User: A glutamate flanked by a lysine and an isoleucine sits on a strand at the centre of this site on ribosomal protein bL21 from Mycoplasma pneumoniae. How does the starting antibody Fv meet it?

Target: MHAIVVCGSKQYLVHENDTFFVEKLEAPVGKEIQLDKVLMLDEKIGAPYLEKARVVCVVEKHGLQRKVNVIKHISQKHHLKKYGHRQPYTKLKVVRFVHD

Starting design: VH: QVQLVESGGGVVRPGRSLRLSCAASGFTFSDYDMNWVRQAPGKGLEWVAYILPKVDLQYYRDSVKGRFTISRDDSKNTLYLQMNSLRTEDTAVYYCARVKLHPTKSSLISYAIDVWGLGTTVTVSS VL: DIVMTQSPLSLSVTPGEPASISCRSSQSITDSVGNSFLDWYLQKPGHSPQLLIYLASKRFSGVPDRFSGSGSGTEYTLKISRVEAEDVGVYYCMQDWQVPFTFGQGTKLEIK

Advisor: That is target E32, numbering sequentially along each chain. Heavy CDR-H3 pairs backbone to backbone with its strand, CDR-H2 covers target V58, K93 and V95, and the light chain touches target P28 and K31. Every structure and binding outcome here is computed, not measured.

User: In the first round, are heavy D31->Y, heavy L108->F and light F37->W together favourable for binding?

Advisor: No, they are predicted to be unfavourable. Originally, heavy D31 grazes target R96, heavy L108 rests against target K31 and I33, and light F37 also meets K31. With the larger aromatics there is no reliable pose, so no single substitution can be blamed.

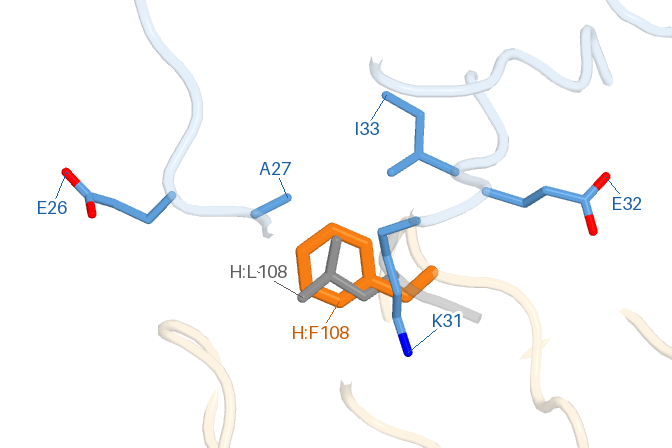
Heavy L108->F, with the old side chain gray, the new one orange and target residues, including K31 and I33, blue. Throughout, dashed lines are the polar contacts of just the one model drawn; the text counts only contacts that most of the models share.

User: Is binding impaired by heavy L52->Y?

Advisor: Yes, predicted binding is impaired. The CDR-H2 leucine nestles against target E32, V58 and V95, whereas the tyrosine variant cannot be placed with confidence. The ring may be too bulky for that space.

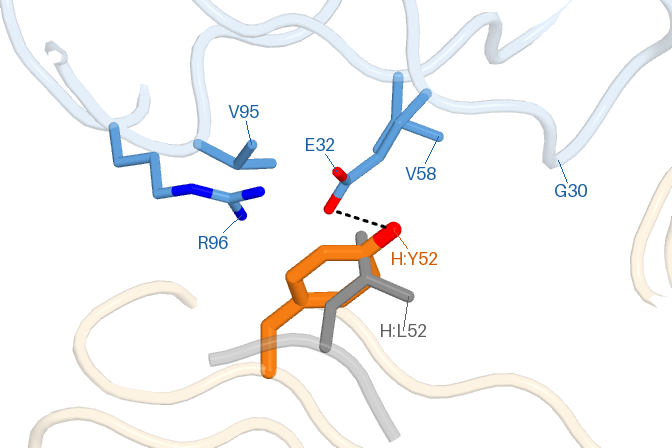
Heavy L52->Y beside target E32, V58 and V95.

User: Do heavy L108->D, heavy I109->F and light S32->F favour binding or disfavour it?

Advisor: They strongly disfavour it in the prediction. Heavy L108 and I109 lie along the target strand, with I109 hydrogen bonding through its backbone to target K31 and E32; light S32 has no lasting contact. The variant's placement is uncertain, but a charge and a bulky ring could disturb the pairing.

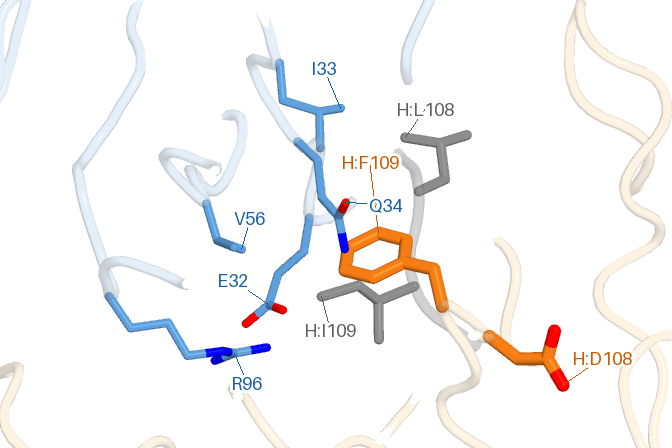
Heavy I109->F and L108->D near target E32, I33 and Q34, with the old binder laid onto the new pose.

User: Were the binder to carry light S32->K, how would it fare against the incumbent, the best design so far?

Advisor: Likely on par, as modelled. The CDR-L1 lysine reaches target E26, where serine has no steady partner, and heavy P103 meets target Q34. These contacts bring no evident gain, so the starting design stays.

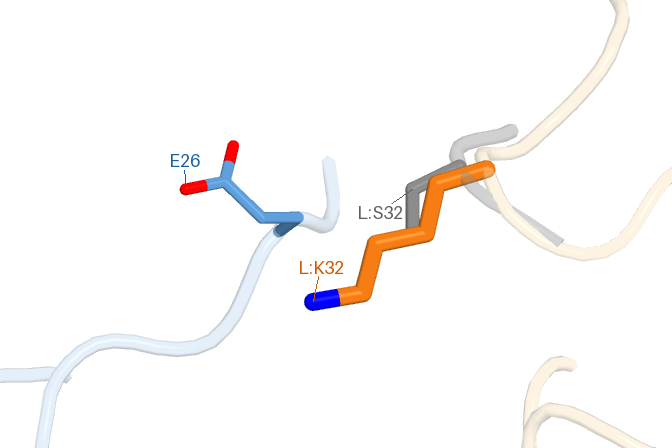
Light S32->K beside target E26.

User: Assuming the heavy P53->Y variant were built, would it beat the incumbent?

Advisor: Probably not; it is expected to fall short. The proline only brushes target V95 and R96, and the variant has no dependable pose. Contacts explain little here, though proline may help shape CDR-H2.

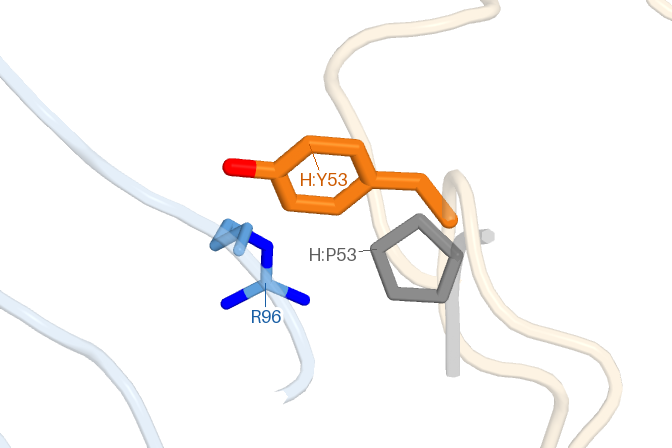
Heavy P53->Y beside target R96.

User: Is heavy K54->Y with heavy I109->L an upgrade?

Advisor: Yes, a large predicted upgrade, and it becomes the incumbent. Heavy K54 skims target N17, V95 and R96, while tyrosine settles against R96, plausibly replacing charge repulsion with a ring that suits arginine. Heavy L109 keeps the isoleucine's backbone bonds and its packing along target E32 to Q34. Heavy L101 gains contact with target E32, and heavy S107 loses its side-chain bond to target Q34. Either substitution, or both, could be responsible.

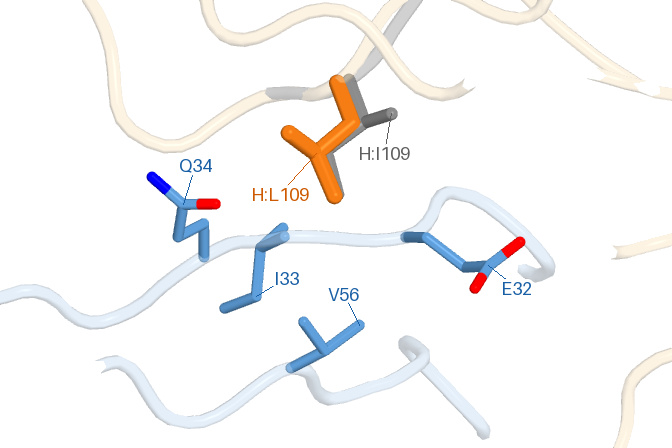
Heavy I109->L beside target E32, I33, Q34 and V56.

User: Is heavy D33->I a favourable change?

Advisor: No, it is computed to be highly unfavourable. The CDR-H1 aspartate sits near the like charge of target E32, yet isoleucine leaves no trustworthy pose. A branched, greasy side chain may suit that polar spot even less than an acid does.

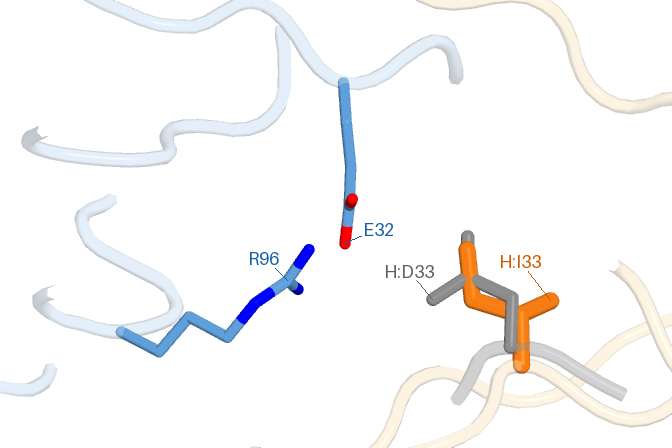
Heavy D33->I beside target E32 and R96.

User: Is binding impaired by light W97->Y with light Q98->I?

Advisor: Yes, modelled binding is impaired. Both CDR-L3 positions touch target P28 before and after. Some packing appears elsewhere, but heavy L101 leaves target E32 and heavy Y111 loses its bond to the target G30 backbone, so the cost may be indirect.

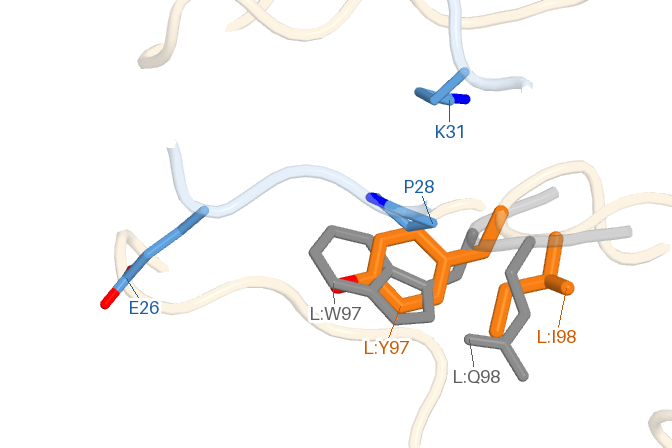
Light W97->Y and Q98->I near target E26, P28 and K31.

User: Does heavy S107->P favour binding or disfavour it?

Advisor: It favours predicted binding and is carried forward. The backbone hydrogen bond to target Q34 persists, and heavy L108 gains contact with target A27. Proline can still accept that bond through its carbonyl, and its ring may hold CDR-H3 in a shape ready for pairing.

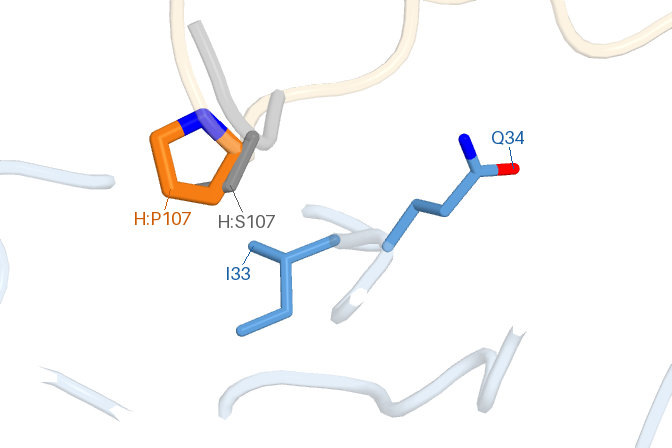
Heavy S107->P beside target I33 and Q34.

User: How would a binder carrying heavy L57->Y, P107->F and L109->N fare?

Advisor: Likely far worse than the incumbent, by prediction. Heavy L57 only grazes target V58 and K93, but heavy P107 and L109 hold the strand pairing. No convincing pose emerges; losing proline's stiffness and leucine's nonpolar packing is a possible cause.

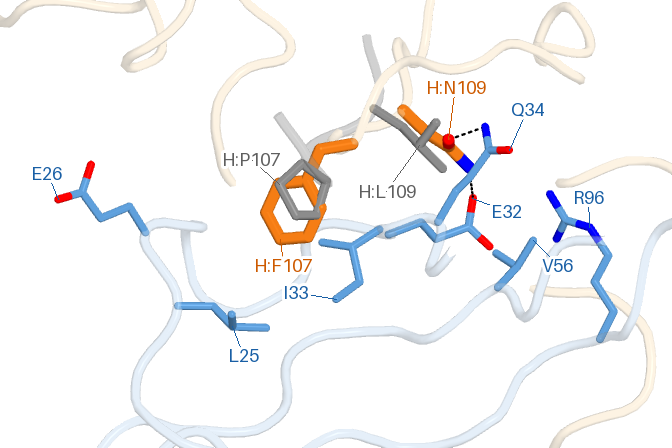
Heavy L109->N and P107->F near target E32, I33, Q34 and V56.

User: Would a heavy L52->I variant beat the incumbent?

Advisor: Probably not; they are predicted to be even, so leucine stays. Isoleucine keeps target E32 and V95 but gives up V58, which heavy L57 picks up, while heavy Y54 slips off target R96. A similarly sized aliphatic residue seems tolerable where tyrosine is not.

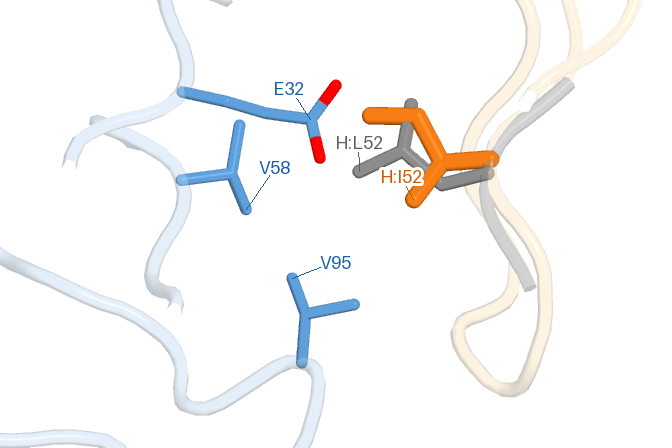
Heavy L52->I beside target E32, V58 and V95.

User: Are heavy D33->N, H102->Y and L108->M an upgrade?

Advisor: Yes, a computed upgrade, and all three join the incumbent. Heavy N33 hydrogen bonds to target E32, replacing a like-charge encounter while staying polar, unlike isoleucine. Heavy 102 has no steady contact either way, and methionine covers target A27 and K31 as leucine does. Among other shifts, heavy D31 forms a salt bridge with target R96. The asparagine is an appealing explanation, but this round does not isolate it.

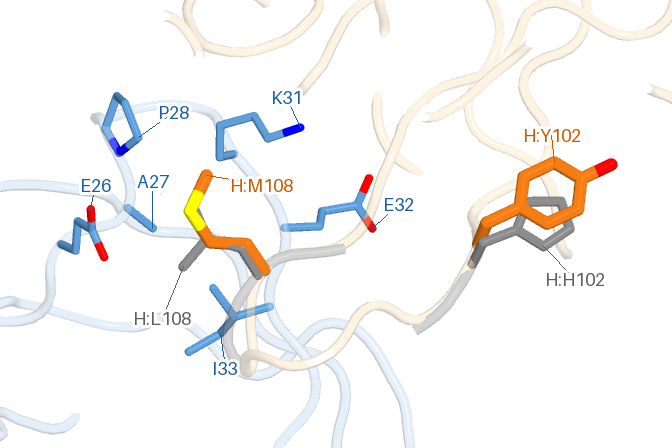
Heavy L108->M and H102->Y, with target A27, K31 and their neighbours.

User: Are heavy Y111->R, heavy A112->T and light I29->V favourable?

Advisor: They are neutral in the prediction and are not kept. Arginine preserves the tyrosine's packing on target K31 and E32 and forms a salt bridge with E32, but brings positive charge close to K31. Those effects may cancel. The other two positions make no stable target contact before or after.

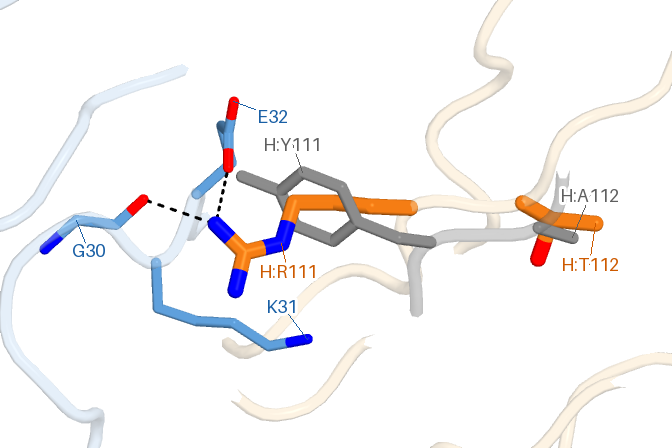
Heavy Y111->R and A112->T, with target G30, K31 and E32.

User: Is binding impaired by heavy Y50->F with heavy Y54->E?

Advisor: Yes, predicted binding is severely impaired. Phenylalanine lacks the hydroxyl that bonds to the target G30 backbone. Glutamate hardly reaches target R96 despite their opposite charges, so the tyrosine's packing goes, as does the salt bridge from heavy D31. Either lost tyrosine could account for the drop.

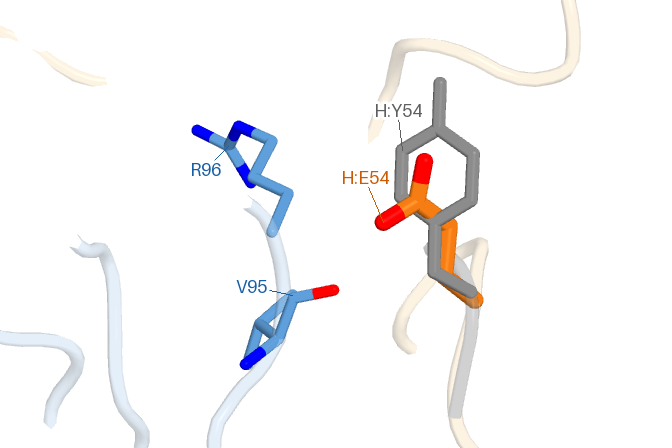
Heavy Y54->E beside target V95 and R96.

User: Do heavy L57->F, Y59->S and M108->I favour binding or disfavour it?

Advisor: They favour it, as modelled, giving a new incumbent. Heavy F57 spreads across target G30, V58 and E60, where leucine meets only E60, suggesting that a broad ring fits this surface. Heavy S59 gives up the contact with target G30, and heavy I108 trades target K31 for E26 while keeping A27. The set gains even though heavy Y111 loses its bonds to the target backbone.

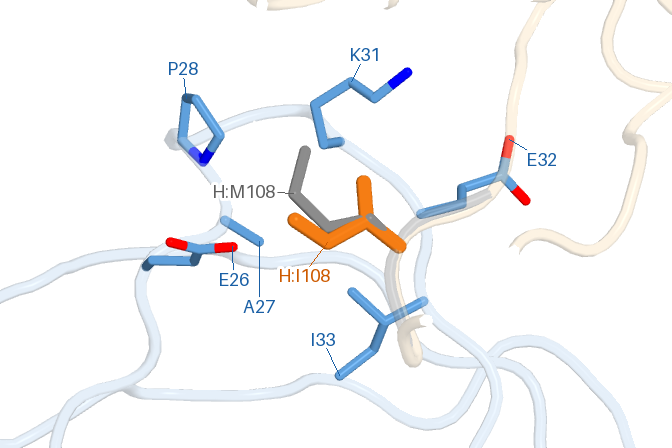
Heavy M108->I near target E26, A27 and K31.

User: Were the binder to carry heavy L52->I and F57->P, how would it fare?

Advisor: Worse than the incumbent, the prediction suggests. Heavy I52 keeps target E32 and V58 and adds V95, but proline merely brushes V58, losing the ring's coverage. Since heavy L52->I alone is neutral in an earlier design, proline is the likelier cause.

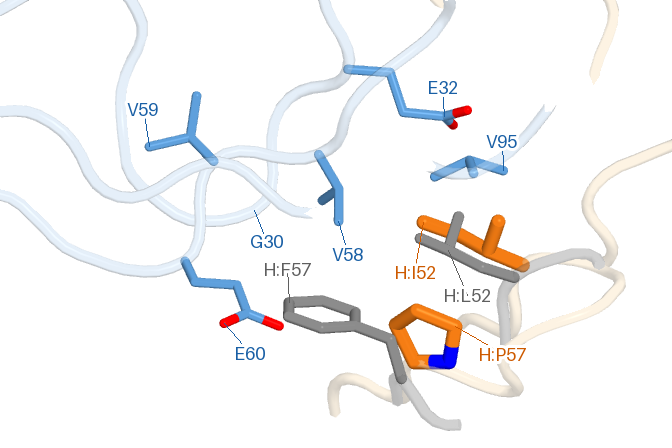
Heavy L52->I and F57->P near target G30, E32, V58, E60 and V95.

User: Assuming heavy S59->Y were built, would it beat the incumbent?

Advisor: Probably not; they are expected to be even, and serine stays. Tyrosine lies against target V29 and G30, where serine has no steady contact, without evident benefit. The earlier gain therefore probably comes from heavy F57, I108 or both.

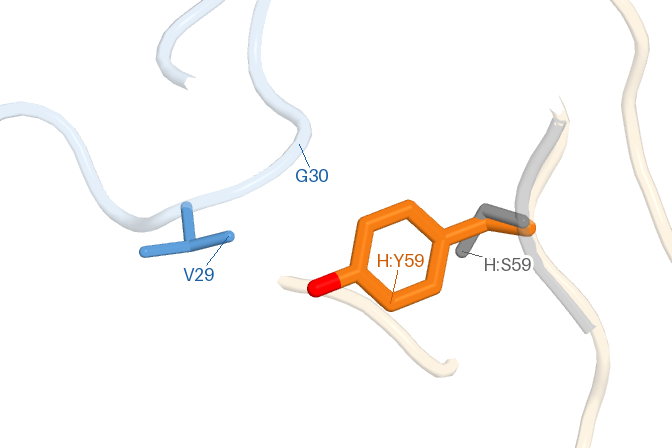
Heavy S59->Y beside target V29 and G30.

User: Which design is best overall?

Advisor: The incumbent, carrying heavy D33->N, K54->Y, L57->F, Y59->S, H102->Y, S107->P, L108->I and I109->L, with the light chain unchanged. It has a confidently modelled interface and is predicted to bind far better than the start.

Final design: VH: QVQLVESGGGVVRPGRSLRLSCAASGFTFSDYNMNWVRQAPGKGLEWVAYILPYVDFQSYRDSVKGRFTISRDDSKNTLYLQMNSLRTEDTAVYYCARVKLYPTKSPILSYAIDVWGLGTTVTVSS VL: DIVMTQSPLSLSVTPGEPASISCRSSQSITDSVGNSFLDWYLQKPGHSPQLLIYLASKRFSGVPDRFSGSGSGTEYTLKISRVEAEDVGVYYCMQDWQVPFTFGQGTKLEIK

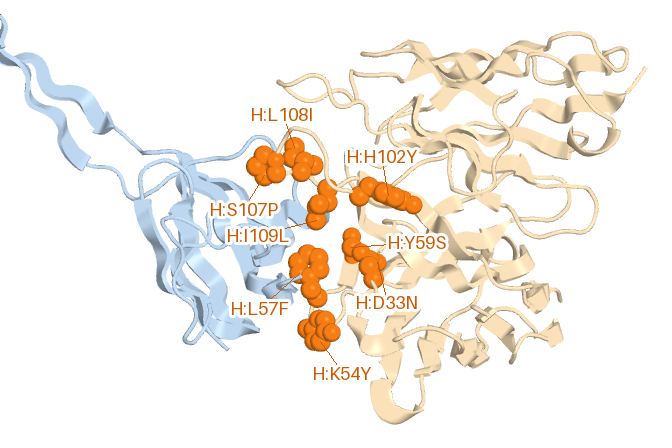
The whole final complex, with the target pale blue, the binder pale orange and side chains that differ from the start as orange spheres.

User: What does this target want from a binder?

Advisor: The predictions favour backbone pairing with target E32 and Q34, supported by proline at heavy 107 and aliphatic residues at heavy 108 and 109. Beside target E32, they favour a neutral polar residue at heavy 33 and leucine or isoleucine at heavy 52. Aromatics suit CDR-H2: heavy Y50 bonds to target G30, heavy Y54 lies on target R96, and heavy F57 covers target V58 and E60. Light W97 and Q98 cover target P28, while light D96 pairs with target K31. Among the gains, only the proline's is isolated; the rest come in combinations.

The predictions argue against tyrosine at heavy 52 or 53, isoleucine at heavy 33 and probably proline at heavy 57. Combinations that put aspartate, asparagine or phenylalanine into heavy 107 to 109, or remove the tyrosines at heavy 50 and 54, also fare poorly. An added contact or salt bridge does not by itself mean better predicted binding.